The binder covers a mixed surface on a DUF6894 domain-containing protein from Methylobacterium: one face of a helix, the strands beside it and a long stretch of loop. The binding effects described here come from computed structures, not from experiments.

Target sequence: MPRFYFDIHDEEWNRDTTGHEFSNLDDAIAQAKRTLPAMALDHLPQNGDHHTVTVLVTDEDGRPVYTATLSFNGLLLGR

Starting design, a 90-residue minibinder: MLKPYEFEVPGGGKSIYVVFFTNNKDLTINIGLRLRRLIVRKLKEGKNEKLEDIVKSVSKDLRRILRRDPDIKDYYIEIFENGLIVYIIQ

Computed backbone of the complex, before any changes:
């Protein structure tokens, strides 16, 4: 079964050196899509008005195969 | 028998060891990636703190995360000087 690695970037890279086996790429992408929003929510109240979280999925050959980003950009309006 | 998922998170000349006991692959990956990210941040922020105190802080934040997760029926966390064991019940 192919192995995929999920590197996470917010203020810095959190490299996945373990990896996880999936039946195919679509299953790895589904995992990334489920996990990324949870990561964004884990720290949103602590990060002010600008917060970005990116997942980078790489295969066992080190090739990037999927990426996704969630961003929060708040703006105070008027006075 | 339960099959543990194990990983080490190095940072700042220290390491925190994590052991999961769960039978749900998707949940293990989801929580494992989020916990790894939390630990990396805690190790960097606490580079002058005792490792045991960093582990306690990780455990506190992890309990908050697990308590809010609708897919987790129950959980238990054991902490040690240099690590934690996480039991997740579906």
């Amino acid at each position: 079964m192919p192995r995929f690695y999920f590197d996470i970037h917010d203020e810095e890279w959190n490299r996945d050196t373990t990896g996880h086996e999936f039946s195919n790429l679509d299953d790895a992408i589904a995992q990334a899509k489920r996990t990324l929003p949870a990561m964004a929510l884990d720290h949103l109240p602590q990060n002010g008005d600008h917060h970005t979280v990116t997942v980078l999925v790489t295969d066992e050959d080190g090739r990037p195969v999927y990426t996704a980003t969630l961003s929060f950009n708040g703006l105070l309006l008027g006075r | 028998m339960l099959k543990p998922y194990e990983f080490e998170v190095p940072g700042g000349g220290k390491s925190i060891y994590v052991v999961f006991f769960t039978n749900n692959k998707d949940l293990t990956i989801n929580i494992g990636l989020r916990l790894r990210r939390l630990i990396v941040r805690k190790l960097k922020e606490g580079k002058n703190e005792k490792l045991e105190d960093i582990v306690k802080s990780v455990s506190k934040d992890l309990r908050r995360i697990l308590r809010r997760d609708p897919d987790i029926k129950d959980y238990y966390i054991e902490i040690f000087e240099n690590g934690l064991i996480v039991y997740i019940i579906q």

The binder lays its first helix across this surface, with its first strand alongside. Each mutant makes three changes to the running best, at first the starting design, and is compared with it. Because the changes come together, any explanation is an inference.

D26W/R34H/R36Y is predicted to weaken binding greatly. Binder D26 and R34 form salt bridges with target R34 and D42, respectively, and neither replacement carries a full charge. Lost charge pairing is a plausible cause, but the mutant cannot be placed reliably on the target.

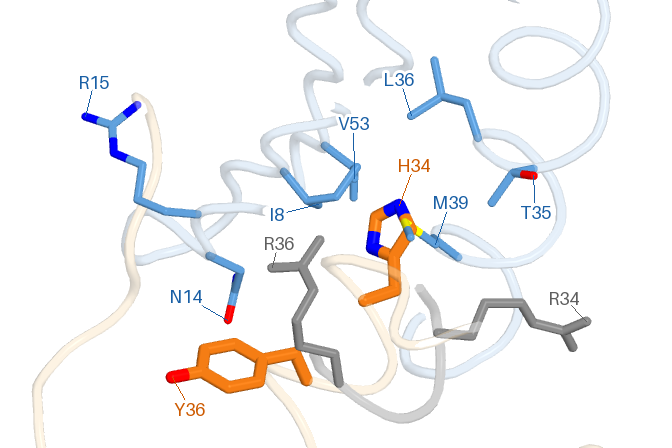
R34H and R36Y laid onto the earlier pose near target N14, T35 and M39, with old side chains gray, new ones orange and target residues blue. Throughout, dashed lines are the polar contacts of just the one model drawn; the text follows the consensus of the predictions, so the two can differ.

R34V/R37H/I65Y scores below the running best. It removes two arginines from the first helix that pair with target D42 and D10, and puts a larger ring where binder I65 meets D42. Shorter, largely neutral residues probably cannot replace those bridges, though this pose is also uncertain.

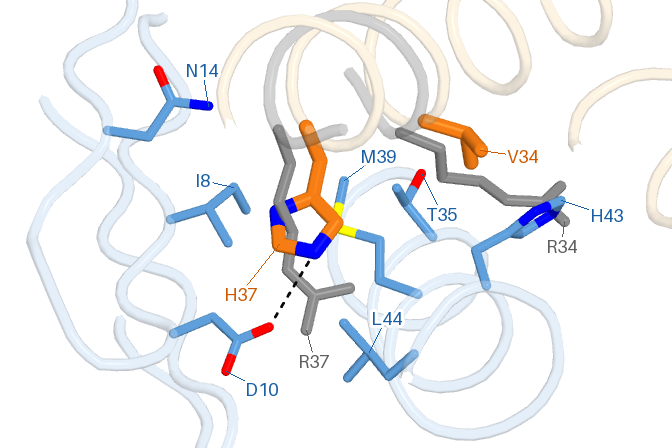
R37H and R34V near target D10, T35, M39 and H43.

G11Y/I29T/R37Y is predicted to strengthen binding and becomes the running best. Binder Y37 trades the arginine's salt bridge for a hydrogen bond to target D10, while its ring rests against I8, M39 and H43. Tyrosine seems suited to this partly greasy, partly polar site. On the first strand, Y11 adds a hydrogen bond to target E12, and back on the helix T29 keeps the isoleucine's neighbors.

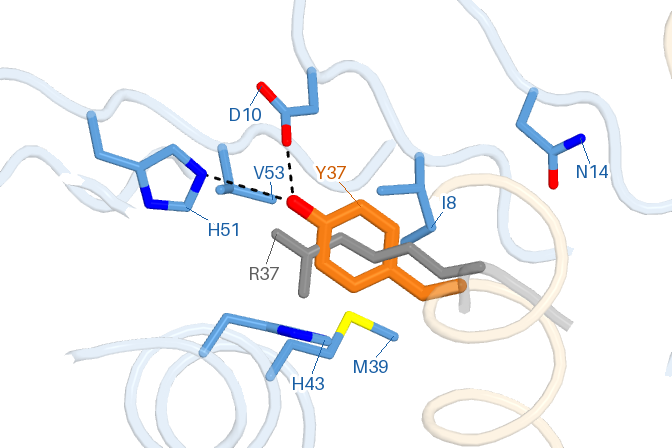
R37Y among target I8, D10, M39 and H43.

With K25P/N30D/R36L, predicted affinity is far lower and no dependable pose emerges. The first helix loses N30, which hydrogen-bonds to target T35, and R36, which now bridges to target D16. Both changes make the binder more negative opposite an acidic target, which may be the problem.

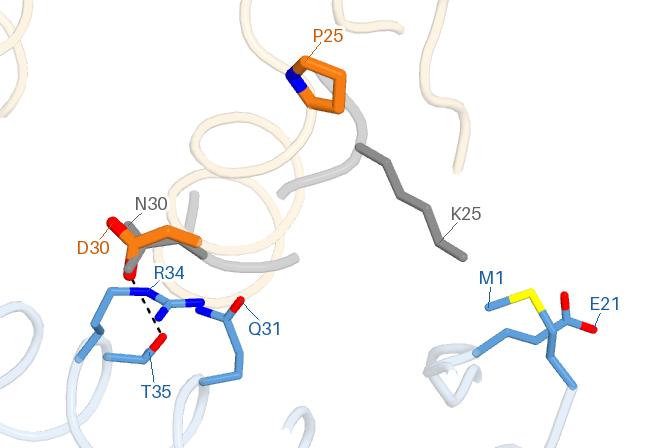
N30D and K25P near target E21, Q31 and T35.

N24D/G32A/K44R scores above the running best and replaces it. Binder K44 pairs with target E11 and E12, whereas R44 pairs with D10 and E12; arginine's broad charged group suits clustered carboxylates. Binder A32 only grazes target H20, and D24, in a loop, has no lasting contact. Alanine may steady the helix, but binder R41 loses its bridge to D10, so the contacts do not fully explain the gain.

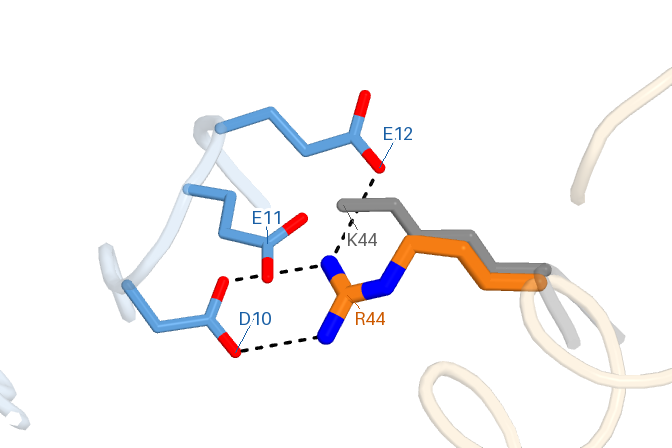
K44R beside target D10, E11 and E12.

K25T/Y37K/L84I is predicted to impair binding severely, and its placement is unreliable. A flexible lysine can hardly reproduce the Y37 ring, which by now hydrogen-bonds to target H51 as well as D10. The mutant also replaces binder K25, a partner of target E21, while L84 lies outside the interface.

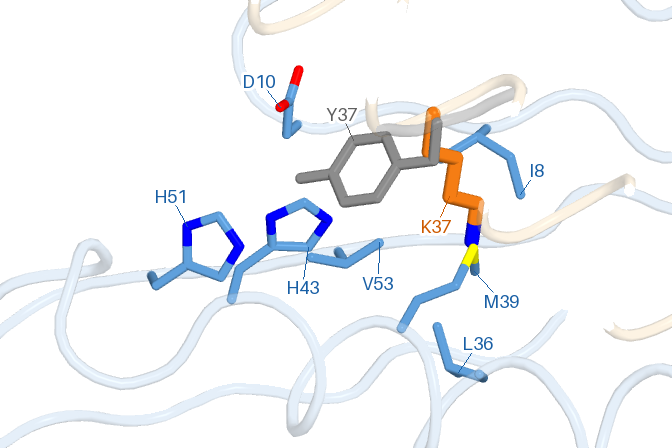
Y37K laid onto the earlier pose near target I8, D10, M39 and H43.

Predicted affinity is lower for R36V/Y37F/I65N. Binder F37 still lies against target M39 and H43, but without a hydroxyl it loses both hydrogen bonds. V36 gives up the bridge to target D16, and N65, on the second helix, only brushes D42. The pose shifts and several first-strand contacts go, suggesting that the ring alone cannot hold the arrangement together.

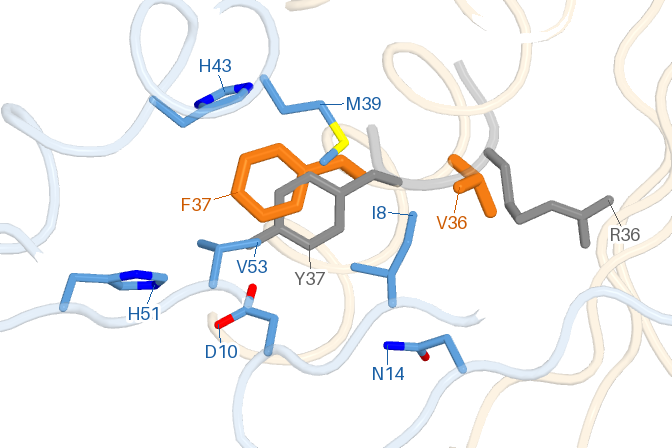
Y37F and R36V near target I8, D10, M39 and H43.

Y5K/Y11F/L38T is predicted to weaken binding. Binder Y5 lies against target T18 and H20 and hydrogen-bonds to H20 and the G19 backbone, whereas lysine merely skims H20. F11 loses the tyrosine's hold on target E12. Binder T38 gains a hydrogen bond to target H43, apparently too little to offset the two strand tyrosines.

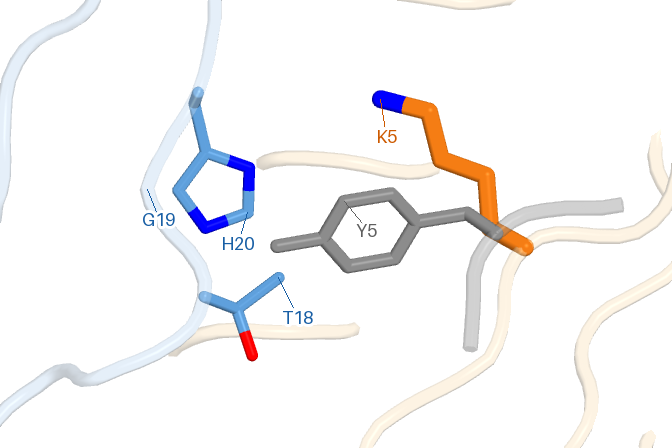
Y5K beside target T18, G19 and H20.

T22N/D26E/Y75F is predicted to improve binding and is carried forward. Binder D26 has only a faint contact with target Q31, but glutamate, one carbon longer, lies along target R34 and forms a salt bridge with it. That reach is the likeliest explanation, although N22 and F75, which make no sustained target contact, could act through the fold.

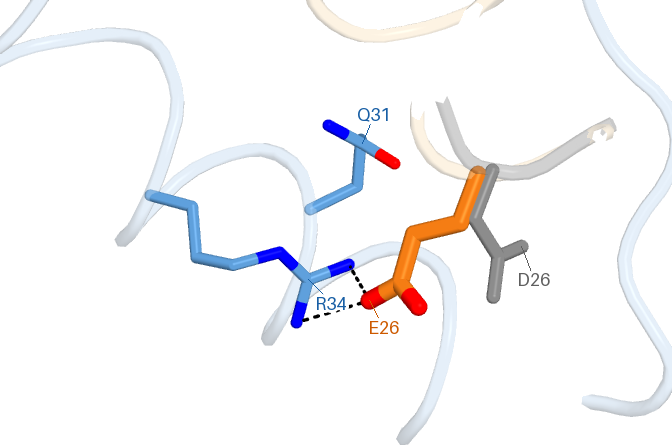
D26E near target Q31 and R34.

E8P/V40A/R64E scores far below the running best. Binder A40 still meets target N14, as valine does, and R64 has only marginal contacts to lose. The conspicuous losses are on the first strand, where Y5 drops both hydrogen bonds and F7 leaves target T18. Proline at position 8 may distort this strand, since it restricts the backbone and lacks an amide hydrogen.

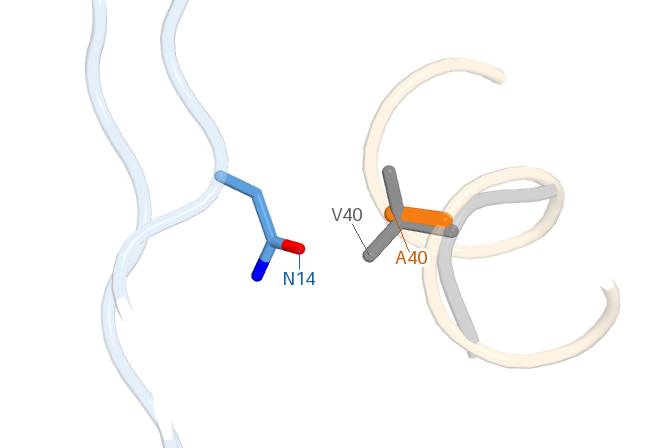
V40A beside target N14.

For Y5N/V40Y/R68Q, predicted affinity is lower. Binder Y40 keeps the contact with target N14 and adds hydrogen bonds to the backbone of D10 and E12, while Q68 loses only glancing contacts. But N5 scarcely reaches target H20, F7 again leaves T18, and R44 loses its bridge to E12. These losses seem to outweigh the new bonds.

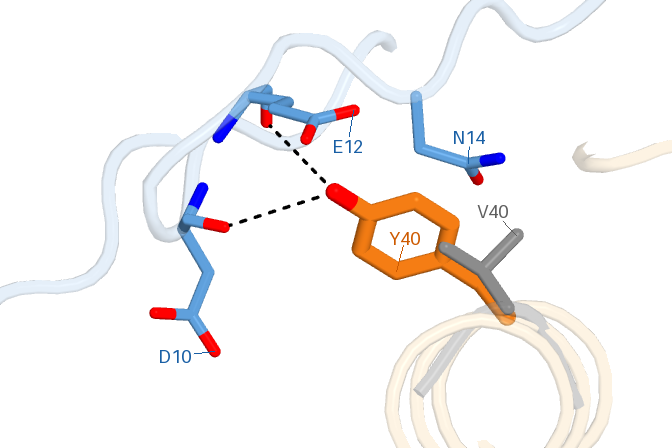
V40Y near target D10, E12 and N14.

R34K/L38G/R44F is predicted to impair binding sharply, leaving the pose in doubt. Phenylalanine cannot replace the salt bridges that binder R44 now makes with target D10, E11 and E12. Glycine removes the side chain resting on target H43 and may loosen the helix. K34 keeps the charge facing target D42, but its own effect cannot be separated out.

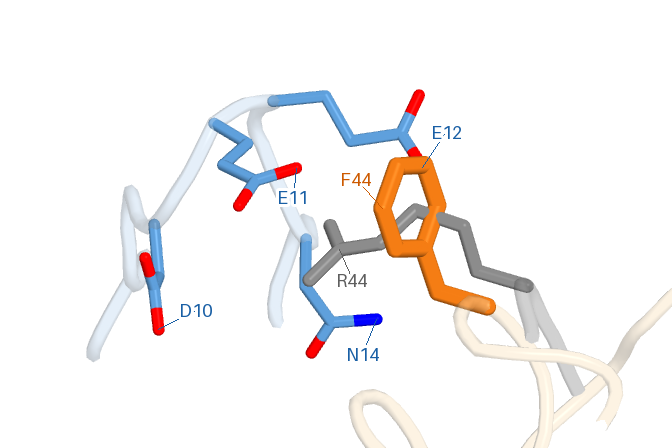
R44F beside target D10, E11, E12 and N14.

Y5E/R34V/R68Y scores far below the running best. Binder E5 keeps a hydrogen bond to target H20 but loses the ring's packing, and V34 cannot bridge to target D42. Binder Y11 also lets go of target E12. A new contact between Y68 and target L41 does not appear to compensate.

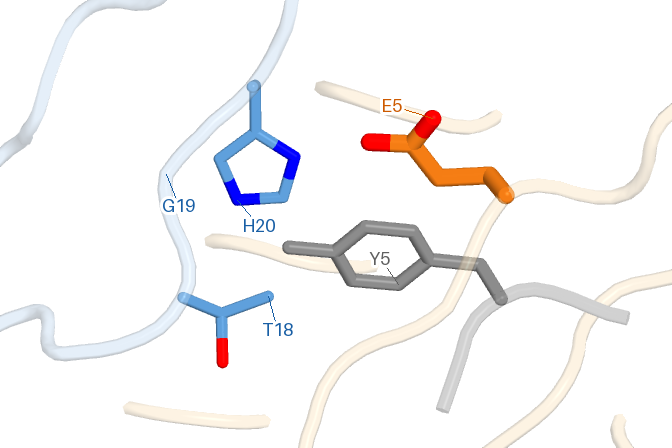
Y5E beside target T18, G19 and H20.

K25P/T29I/R64E leaves predicted binding about the same, so the running best stays. Binder P25 loses the contacts with target E21, I29 exchanges a hydrogen bond to H20 for packing against F22, and E64 sheds only weak contacts. These positions look tolerant, unless the effects cancel. The result also suggests that K25P and R64E are not the main liabilities in their earlier mutants.

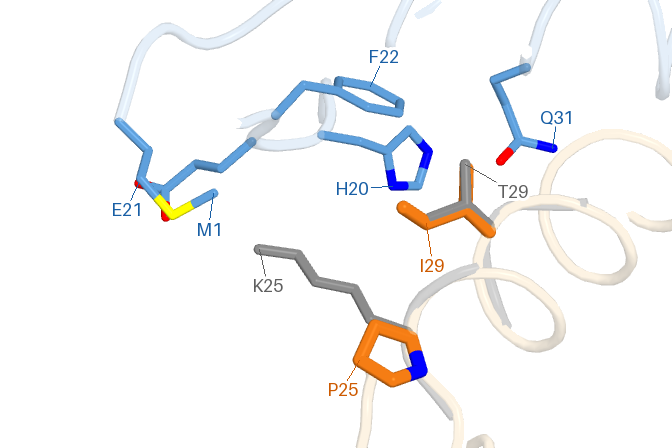
T29I and K25P near target H20, E21, F22 and Q31.

E26Y/R36D/Y37S is predicted to weaken binding greatly, with no trustworthy pose. Binder Y26 cannot form a salt bridge with target R34, and D36 would bring a like charge toward target D16. Serine keeps a hydroxyl at position 37, but is probably too short to span the site the ring occupies.

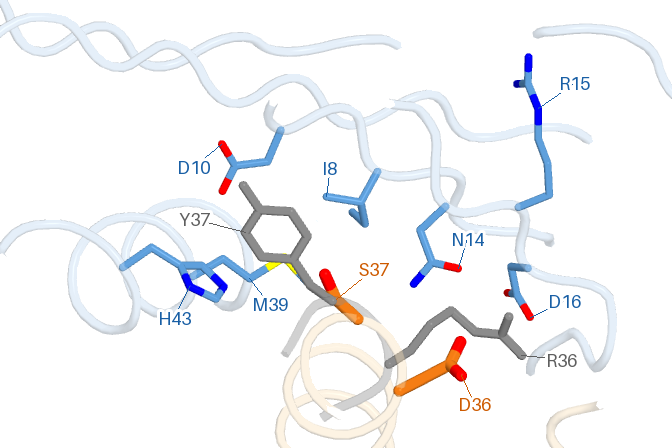
Y37S and R36D near target I8, D10, D16 and M39.

With E26D/Y37R/R44K, predicted affinity is far lower. All three changes restore starting residues, shortening the binder's reach toward target R34, removing the ring beside I8 and M39, and returning lysine to the acidic loop. The pose is uncertain, but the result supports the combined value of binder E26, Y37 and R44.

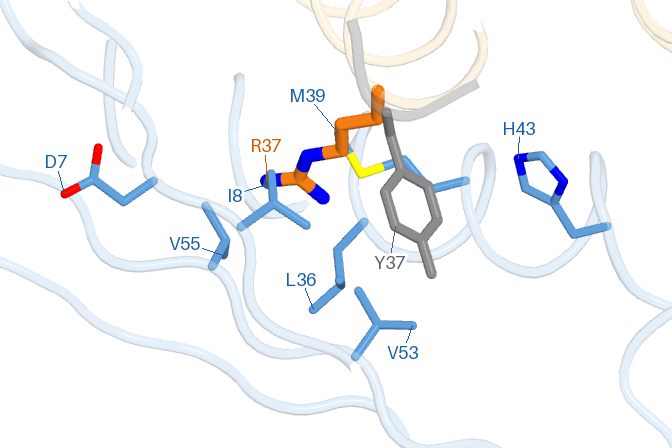
Y37R laid onto the earlier pose near target I8, M39 and H43.

The best design overall combines G11Y/I29T/R37Y, N24D/G32A/K44R and T22N/D26E/Y75F. It is predicted to bind far more strongly than the starting design, and its modelled interface is confident.

Final sequence: MLKPYEFEVPYGGKSIYVVFFNNDKELTTNIALRLRYLIVRKLREGKNEKLEDIVKSVSKDLRRILRRDPDIKDFYIEIFENGLIVYIIQ

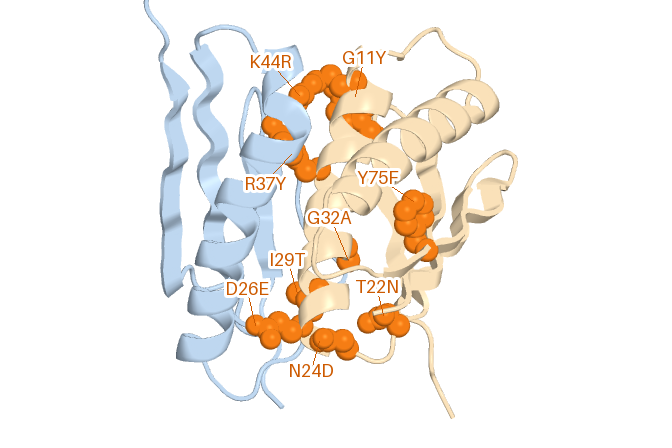
The final complex, with the target pale blue, the binder pale orange and side chains that differ from the start as orange spheres.

The predictions favor a binder whose first helix sets a tyrosine at position 37 against target I8, M39 and H43, with its hydroxyl on D10. Around it they favor long, complementary charges: arginines at 34, 36 and 44 for target D42, D16 and the D10 to E12 loop, and glutamate at 26 for target R34. Binder L33 and L38 supply hydrophobic packing against target F6 and H43, respectively. On the first strand, the preference is for tyrosines at 5 and 11, facing target T18 to H20 and E12, with F7 against T18.

Binder positions 25, 29 and 64 appear more forgiving. The predictions argue against replacing the three tyrosines, neutralizing or reversing the charges that face the target's acids, and putting proline into the first strand or glycine into the binding helix, though each of these is seen only alongside other changes.